Target, a bacterial antibiotic biosynthesis monooxygenase: MSKTALYVRLEAKPEKAKEVEEFLKNALPLVLAESETITWYALKFTDTAFGIFDSFSSEDGRNSHLKGKVADALFAVADDLLAEQPVIIPVDLLASKIGAESEVAGAQSVNTKKYGLRFIDGL

Starting design, a 63-residue helical minibinder: SYEEKFLKKLMEMAEGTNDPEMLKSIQFFAKLILKVVEKKGGGSKKAIKKAKKVLKLVKKKLN

Predicted complex (target, then binder):
């Protein structure tokens, strides 16, 4: 069974970048309460560019997260904190490694160098 | 509205937890929503009232 993920890009207004960073840091306890969210990463790319990468056990879990607390909070504050609306990209998680554990979509072991982190145009 | 949906969920969480780390997170978000809604100039009175109720409950439990 393949796992599903989301990549979310958040471009902060320059004067609100600290508030976006604090938003992301303070969201962690809310996410920890979500049993269907398997991994969650809050990311800072630049002084004003942030993101979220998270993965779920199923498409139903991803859909529930998109209707969940963090999403509601984000859309409630987007006009105040962000220079543009959040960009939300559904992702099929093809392979992963967490510490000593690794997984491949379809439960197969595969060398993951080919599918490692890549910069994607438009993100 | 997203504010009202989120505040409803925050209230439910605040009622169901005594974990200080969760309560502090709820407090942060309720304060953030309150500030955002008040800046809208005549923002939703329901959202303001709900945010203040969440903050009152969280402060009581964190005491």
């Amino acid at each position: 069974m393949s796992k599903t993920a989301l990549y979310v890009r958040l471009e902060a207004k320059p004067e609100k970048a600290k508030e976006v960073e604090e938003f992301l840091k303070n969201a962690l306890p809310l996410v920890l309460a979500e049993s269907e969210t398997i991994t969650w990463y809050a990311l800072k790319f630049t002084d004003t560019a942030f993101g979220i990468f998270d993965s779920f056990s199923s498409e139903d879990g991803r859909n529930s997260h998109l209707k969940g607390k963090v999403a509601d909070a984000l859309f409630a504050v987007a006009d105040d904190l962000l220079a543009e609306q959040p960009v939300i990209i559904p992702v099929d998680l093809l392979a992963s490694k967490i510490g000593a554990e690794s997984e491949v979509a379809g439960a197969q072991s595969v060398n993951t160098k080919k599918y490692g982190l890549r910069f994607i145009d438009g993100l | 509205s997203y504010e009202e949906k989120f505040l409803k969920k925050l209230m439910e969480m605040a009622e169901g937890t005594n974990d200080p780390e969760m309560l502090k997170s709820i407090q942060f978000f309720a304060k953030l929503i309150l500030k955002v809604v008040e800046k809208k100039g005549g923002g939703s009175k329901k959202a303001i009232k709900k945010a203040k109720k969440v903050l009152k409950l969280v402060k009581k439990k964190l005491n």

The site was largely helical. The target's Phe23, Ala27, Pro29, Leu30, Ala73, Ala76 and Val77 formed a nonpolar surface, accompanied by the charges of Lys16, Glu19, Lys69, Asp72 and Asp80. The binder met it with helices 1 and 2.

All structures and binding outcomes here were model predictions, and experiments might show otherwise. Each candidate was made from, and compared with, the best design so far, called the incumbent.

## Candidate 1: F29M

Binder Phe29, in helix 2, lay against the target's Phe23, Asn26, Ala27, Leu30 and Ala73. Following F29M, predicted affinity fell sharply. Methionine lost Ala73, while binder Ser25 lost its hydrogen bond to the target's Asn26 backbone and binder Leu32 left target Phe23. A flexible chain probably filled this space less well than a flat ring.

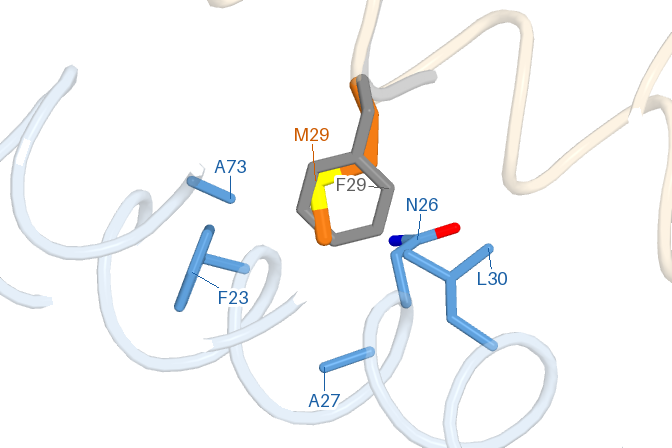
F29M, with the old side chain gray, the new one orange, and target Phe23, Asn26, Ala27, Leu30 and Ala73 blue. In every panel, a dashed line is a polar contact in that particular model; some don't hold up in repeat predictions, and the text doesn't count them.

## Candidate 2: F29R+L32F

These substitutions replaced binder Phe29 and nearby Leu32, which touched target Phe23 and Val77. With both swapped in, the design was predicted to be a far weaker binder. It could not be placed reliably on the target. Burying arginine's charge was a plausible cause, although Phe32 could also have crowded the interface.

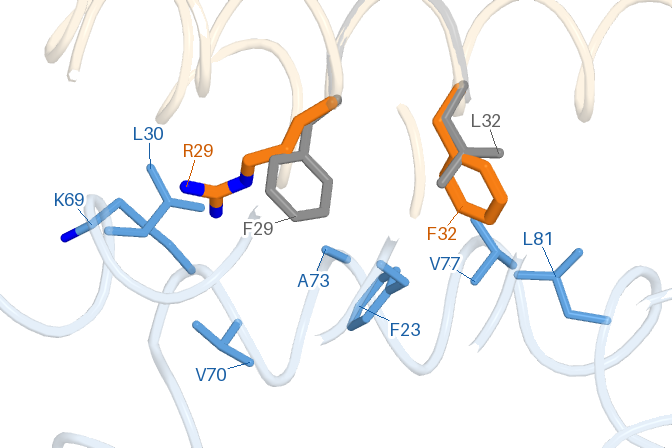
F29R+L32F laid onto the earlier design's pose, near target Phe23, Leu30, Ala73 and Val77.

## Candidate 3: E21I+K35R

In binder helix 2, Glu21 grazed target Pro29, and Lys35 formed a salt bridge with target Glu19. Edited by E21I+K35R, the design was predicted to bind more strongly and became the incumbent. Ile21 settled against Pro29, a suitably nonpolar partner. Arg35, with its broad charged group, bridged target Glu19 and Asp80 despite lying near the positive target Lys16. Either substitution could have supplied the gain.

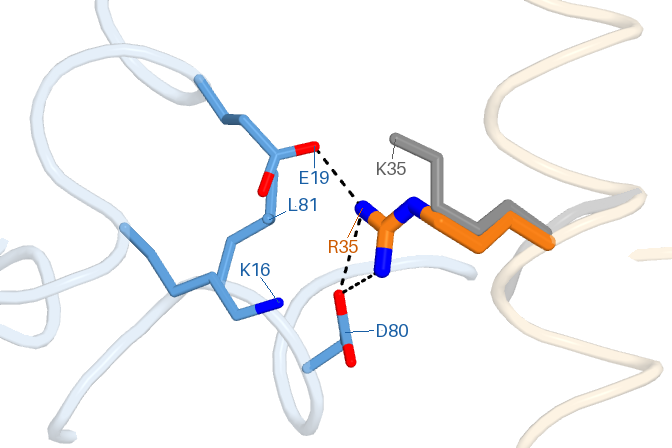
K35R with target Lys16, Glu19, Asp80 and Leu81.

## Candidate 4: F29M

In the new incumbent, binder Phe29 retained its original partners. The F29M variant's modelled engagement faded. Methionine reached neither Leu30 nor Ala73 of the target, and binder Ser25 traded its backbone hydrogen bond for other contacts with target Asn26. These apparently could not make up for the ring.

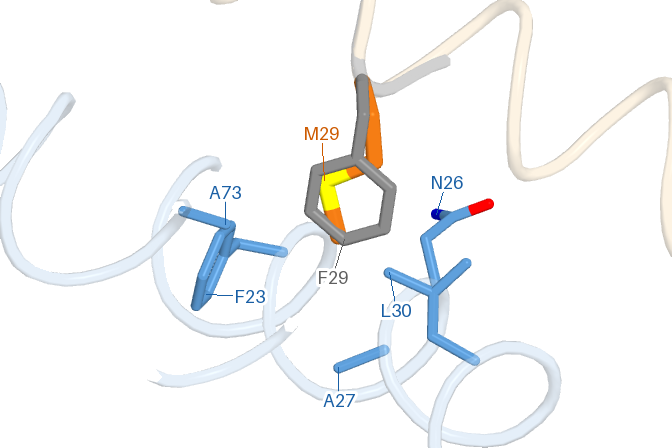
F29M with target Phe23, Asn26, Ala27, Leu30 and Ala73.

## Candidate 5: S25W+K39I

Binder Ser25 hydrogen-bonded to the target's Asn26 backbone and touched Pro29; binder Lys39, further along helix 2, paired with target Asp80 near Lys16. The prediction for S25W+K39I was greatly weakened binding. No dependable pose emerged. Tryptophan may have been too bulky for serine's place, and isoleucine could not keep the salt bridge.

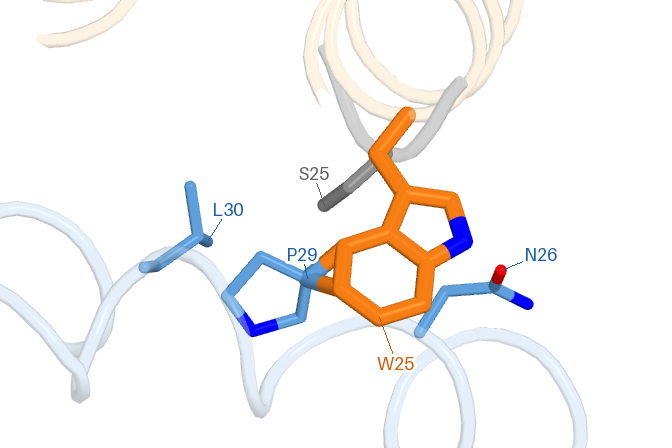
S25W with target Asn26, Pro29 and Leu30.

## Candidate 6: K59E

Binder Lys59, in helix 3, had no lasting contact with the target. K59E came out about level with the incumbent in the predictions and was not kept. Glutamate found no partner either, which probably explained why the charge reversal mattered so little.

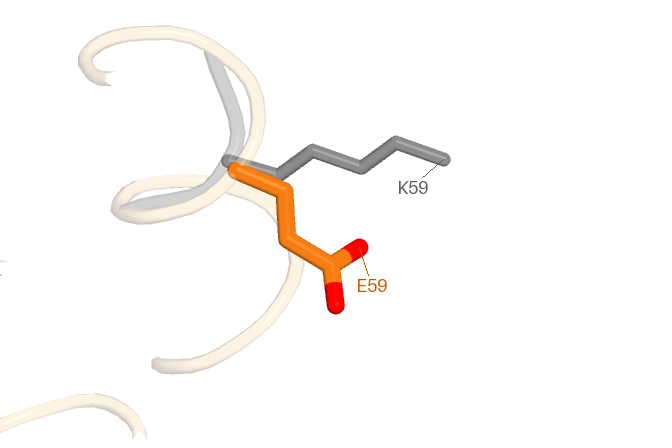
K59E, with no target residue close enough to draw.

## Candidate 7: E3A

Binder Glu3, in helix 1, rested on target Ala76. Following E3A, predicted affinity increased, and the substitution was carried forward. Alanine only brushed Ala76, so added contact did not explain the gain. Removing a charge beside a nonpolar residue may have lowered the cost of shedding water.

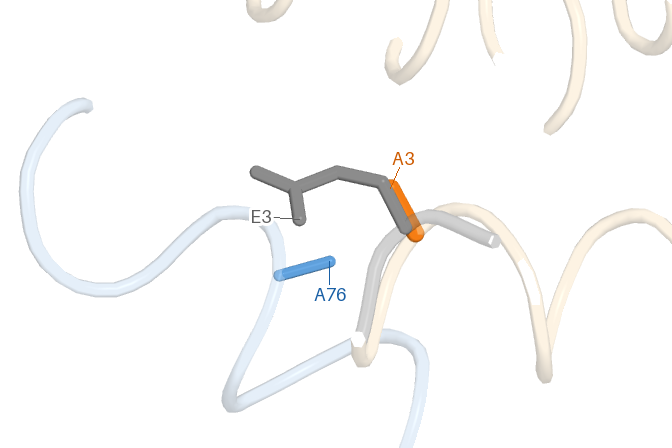
E3A with target Ala76.

## Candidate 8: V36I+K45E

Binder Val36, in helix 2, touched target Val77 and Asp80, while Lys45, in helix 3, had no regular partner. With V36I+K45E swapped in, the design was expected to bind much like the incumbent, which stayed. Ile36 kept valine's partners and Glu45 gained none. Binder Phe29 lost target Ala73 without evident cost.

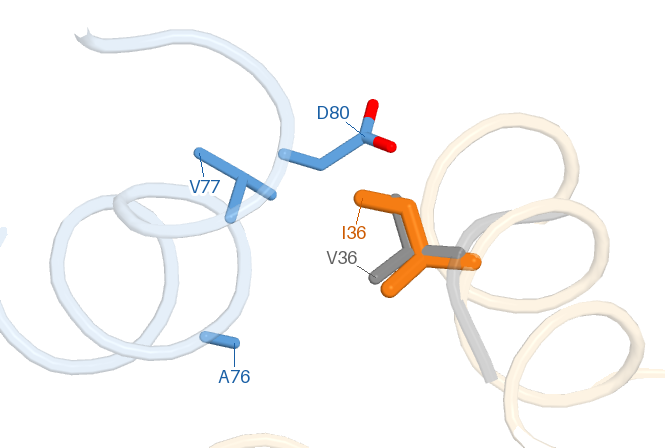
V36I with target Ala76, Val77 and Asp80.

## Candidate 9: M13R+K45E

K45E was now paired with a substitution of binder Met13, which lay in helix 1 against target Leu30 and Lys69. The design was predicted to bind about as strongly and was set aside. Arg13 brought like charge close to Lys69, but binder Met22 picked up Leu30, perhaps compensating.

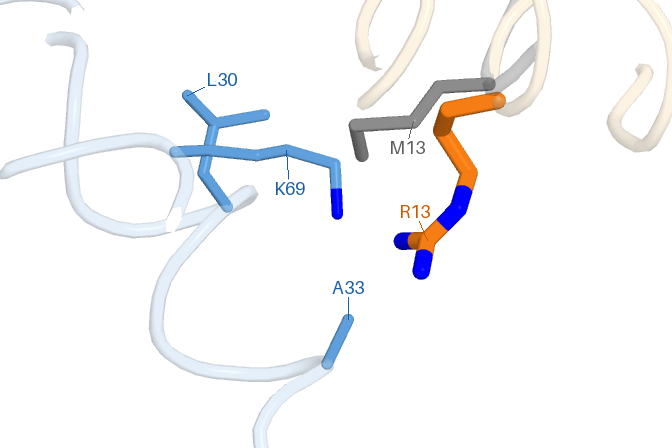
M13R with target Leu30, Ala33 and Lys69.

## Candidate 10: V36I

Binder Val36, beside target Val77 and Asp80, was next changed alone. The variant's modelled engagement remained steady, and the incumbent stood. Isoleucine touched the same residues, suggesting that its extra carbon fitted but added little.

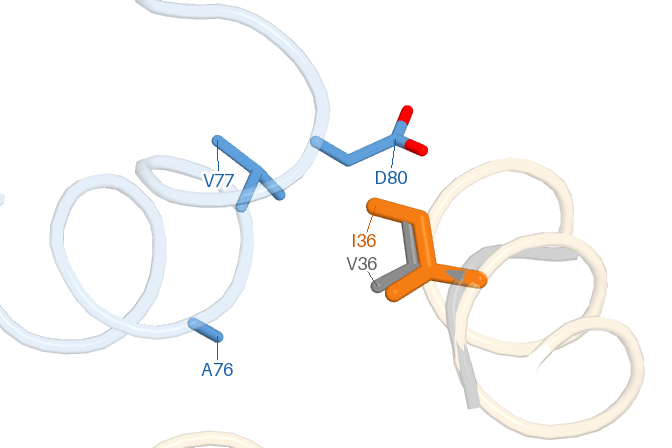
V36I beside target Ala76, Val77 and Asp80.

## Candidate 11: F29M+V36I

This pair altered binder Phe29, on the nonpolar surface, and Val36, beside target Val77. The prediction was weakened binding. Ile36 kept its contacts, whereas Met29 lost target Leu30 and Ala73. Since V36I alone had been neutral, the missing ring was the likely cause.

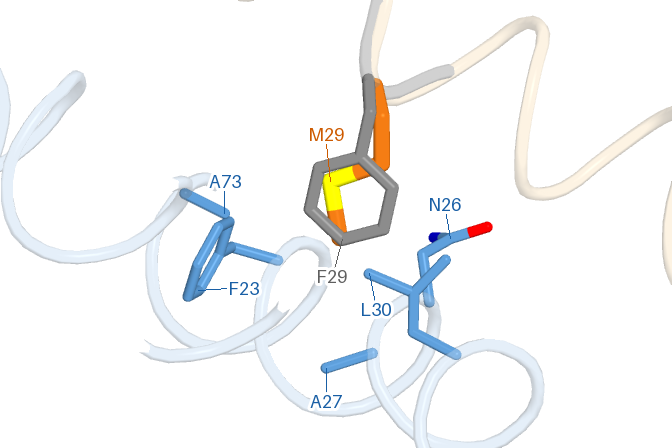
F29M among target Phe23, Asn26, Ala27, Leu30 and Ala73.

## Candidate 12: F6D+K39H

Binder Phe6, in helix 1, contacted target Leu30, Lys69, Asp72 and Ala73, and binder Lys39 bridged to target Asp80. F6D+K39H came out far behind the incumbent in the predictions. Its placement was uncertain. Aspartate probably sacrificed packing and repelled Asp72, while mostly neutral histidine would have paired poorly with Asp80.

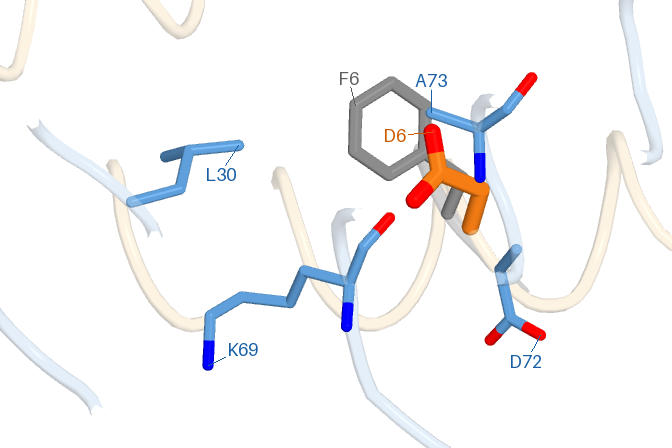
F6D with target Leu30, Lys69, Asp72 and Ala73.

## Candidate 13: F29M+K53E

Binder Phe29 spanned target Phe23 and Ala73, whereas Lys53, in helix 3, lay outside the interface. Following F29M+K53E, predicted affinity decreased. Glu53 found no partner, Met29 lost Ala73, and binder Ser25 again lost its bond to the target backbone. The recurring pattern pointed to F29M.

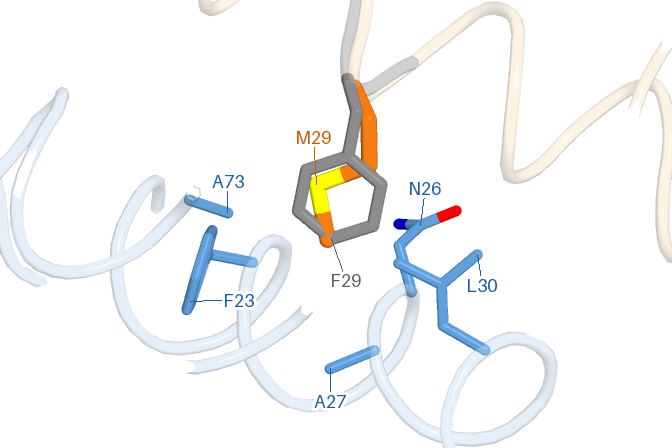
F29M beside target Phe23, Asn26, Ala27, Leu30 and Ala73.

## Candidate 14: K9Q+L32W

Binder Lys9, in helix 1, hydrogen-bonded to the target's Lys67 backbone, lay along Lys69 and paired with Asp72. Binder Leu32 touched target Phe23 and Val77. Swapping in K9Q+L32W gave a far weaker predicted binder, with no trustworthy pose. A lost salt bridge, an oversized tryptophan or both could have been responsible.

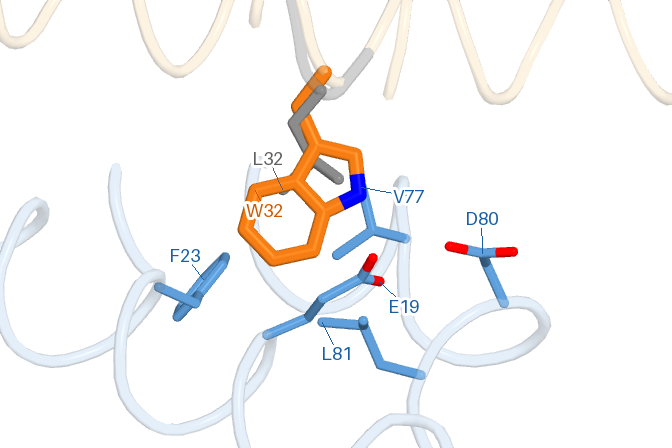
L32W with target Glu19, Phe23, Val77, Asp80 and Leu81.

## Candidate 15: Y2W+F6R

In binder helix 1, Tyr2 covered target Asp72, Phe75 and Ala76, and Phe6 reached target Leu30 and Lys69. Edited by Y2W+F6R, the design was predicted to bind much less strongly. Its contacts could not be assigned reliably. As in candidate 12, a charge replaced the Phe6 ring, a plausible cause that neither candidate isolated.

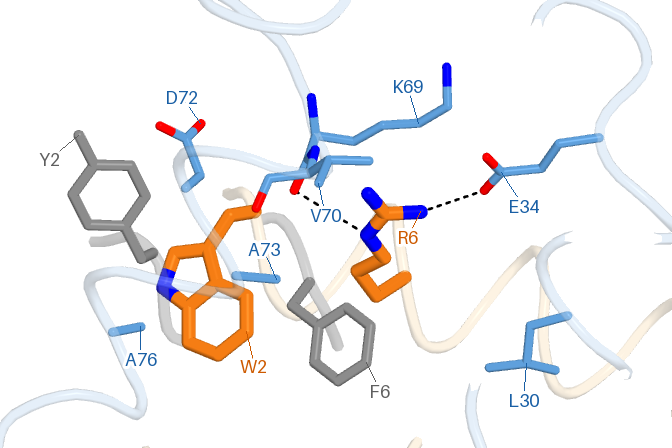
Y2W+F6R with target Leu30, Lys69, Asp72, Ala73 and Ala76.

## Candidate 16: K5A+L32I

Binder Lys5, in helix 1, skimmed target Asp72, and binder Leu32 rested on target Phe23 and Val77. The K5A+L32I variant's modelled engagement weakened. Ala5 remained marginal, while Ile32 kept Val77 but exchanged Phe23 for target Glu19. Branching nearer the backbone may have steered it away from the aromatic ring.

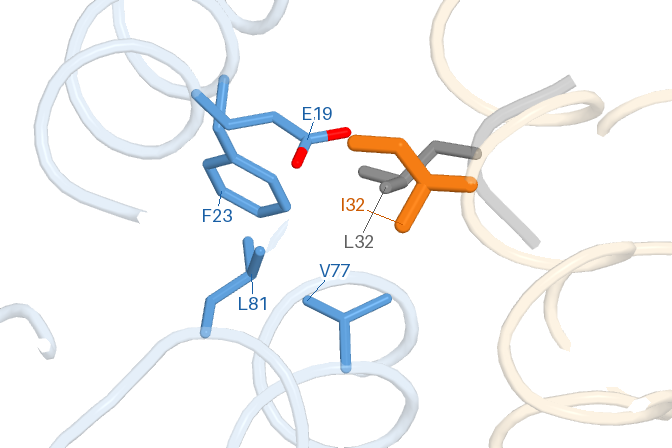
L32I with target Glu19, Phe23, Val77 and Leu81.

## Candidate 17: F28A+L32V

This pair shortened binder Leu32 and its helix 2 neighbor Phe28, which covered target Glu22, Phe23 and Asn26. The prediction was greatly weakened binding. Ala28 merely grazed Asn26 and Val32 scarcely reached target Val77. Both lost Phe23, probably leaving it poorly covered.

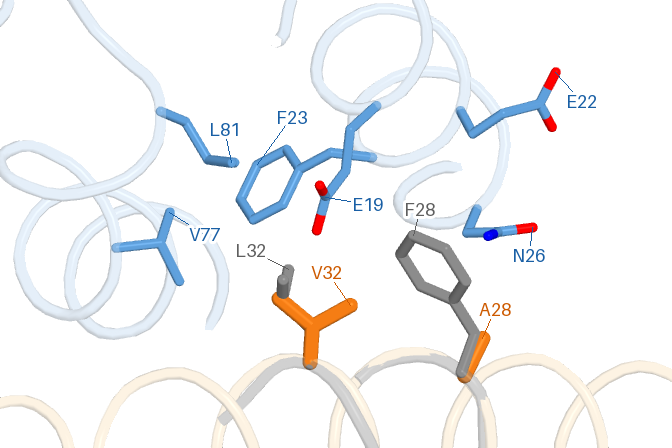
F28A+L32V with target Glu22, Phe23, Asn26 and Val77.

## Candidate 18: L10A+M13R

In binder helix 1, Leu10 had no consistent target contact, while Met13 touched target Leu30 and Lys69. L10A+M13R came out ahead in the predictions and became the incumbent. Arg13 lay along Lys69, which Ala10 just reached.

Elsewhere, binder Lys5, Met22 and Ile33 gained target Asp72, Leu30 and Ala73, respectively, while binder Phe6 lost Leu30 and Met22 lost target Pro29. M13R had brought no gain alongside K45E, so the smaller Ala10 may have let the helices resettle, although it was never tried alone.

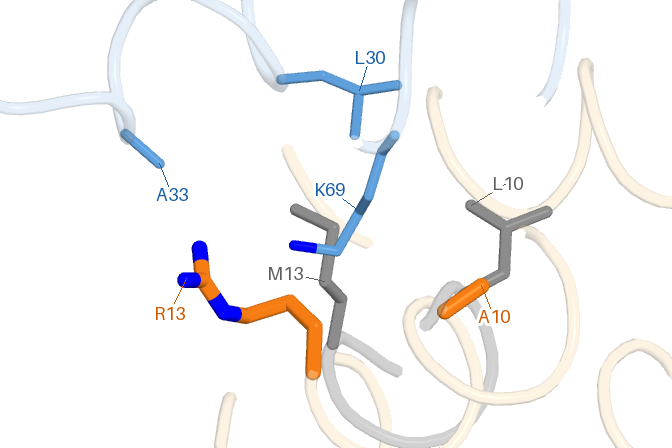
L10A+M13R with target Leu30, Ala33 and Lys69.

## Candidate 19: F28L

Binder Phe28 still covered target Glu22, Phe23 and Asn26. Following F28L, predicted affinity dropped steeply. Leucine retained only Asn26, suggesting that this position needed the ring's reach as well as its nonpolar character.

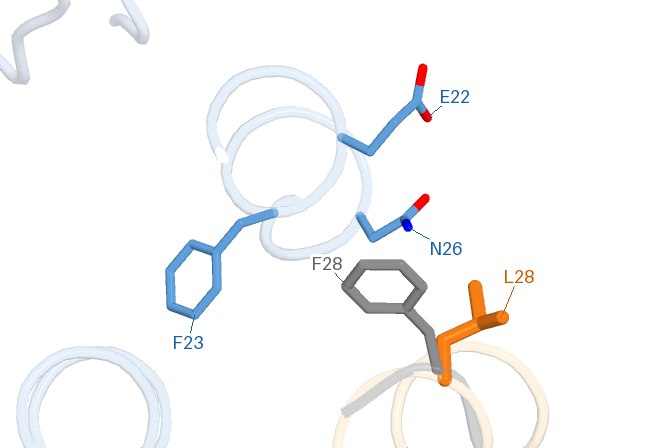
F28L with target Glu22, Phe23 and Asn26.

## What the predictions favored

The best design was candidate 18, carrying E3A+L10A+M13R+E21I+K35R. It was predicted to bind far better than the start, with a confidently modelled interface.

Its sequence: SYAEKFLKKAMERAEGTNDPIMLKSIQFFAKLILRVVEKKGGGSKKAIKKAKKVLKLVKKKLN

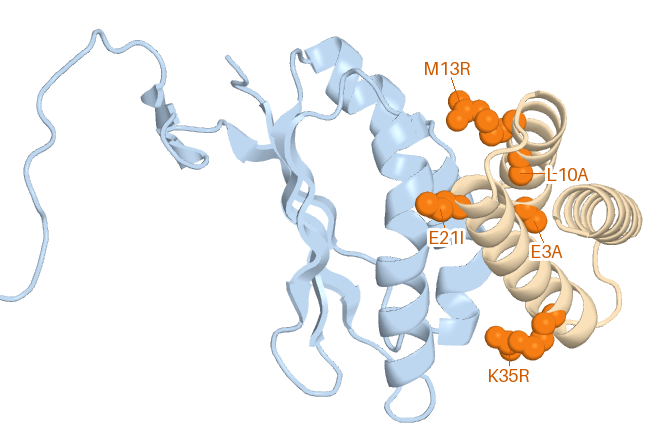
The final complex, with the target pale blue, the binder pale orange and side chains that differ from the start as orange spheres.

The predictions favored phenylalanine at binder positions 28 and 29, against the target surface around Phe23; single substitutions supported both. Paired substitutions suggested, less firmly, keeping the binder's aromatic Phe6, small hydrogen-bonding Ser25 and aliphatic Leu32. Position 36 accepted valine or isoleucine.

Around that core, the favored binder placed positive side chains at 9, 35 and 39, opposite target Asp72, Glu19 and Asp80. Alanine was preferred to glutamate at binder position 3, while Ile21 with Arg35, and Ala10 with Arg13, helped as pairs. Charge reversals in helix 3 offered no evident benefit. The changes to avoid, on these predictions, were removing the central rings, putting charges in their place, and reshaping the leucine at position 32.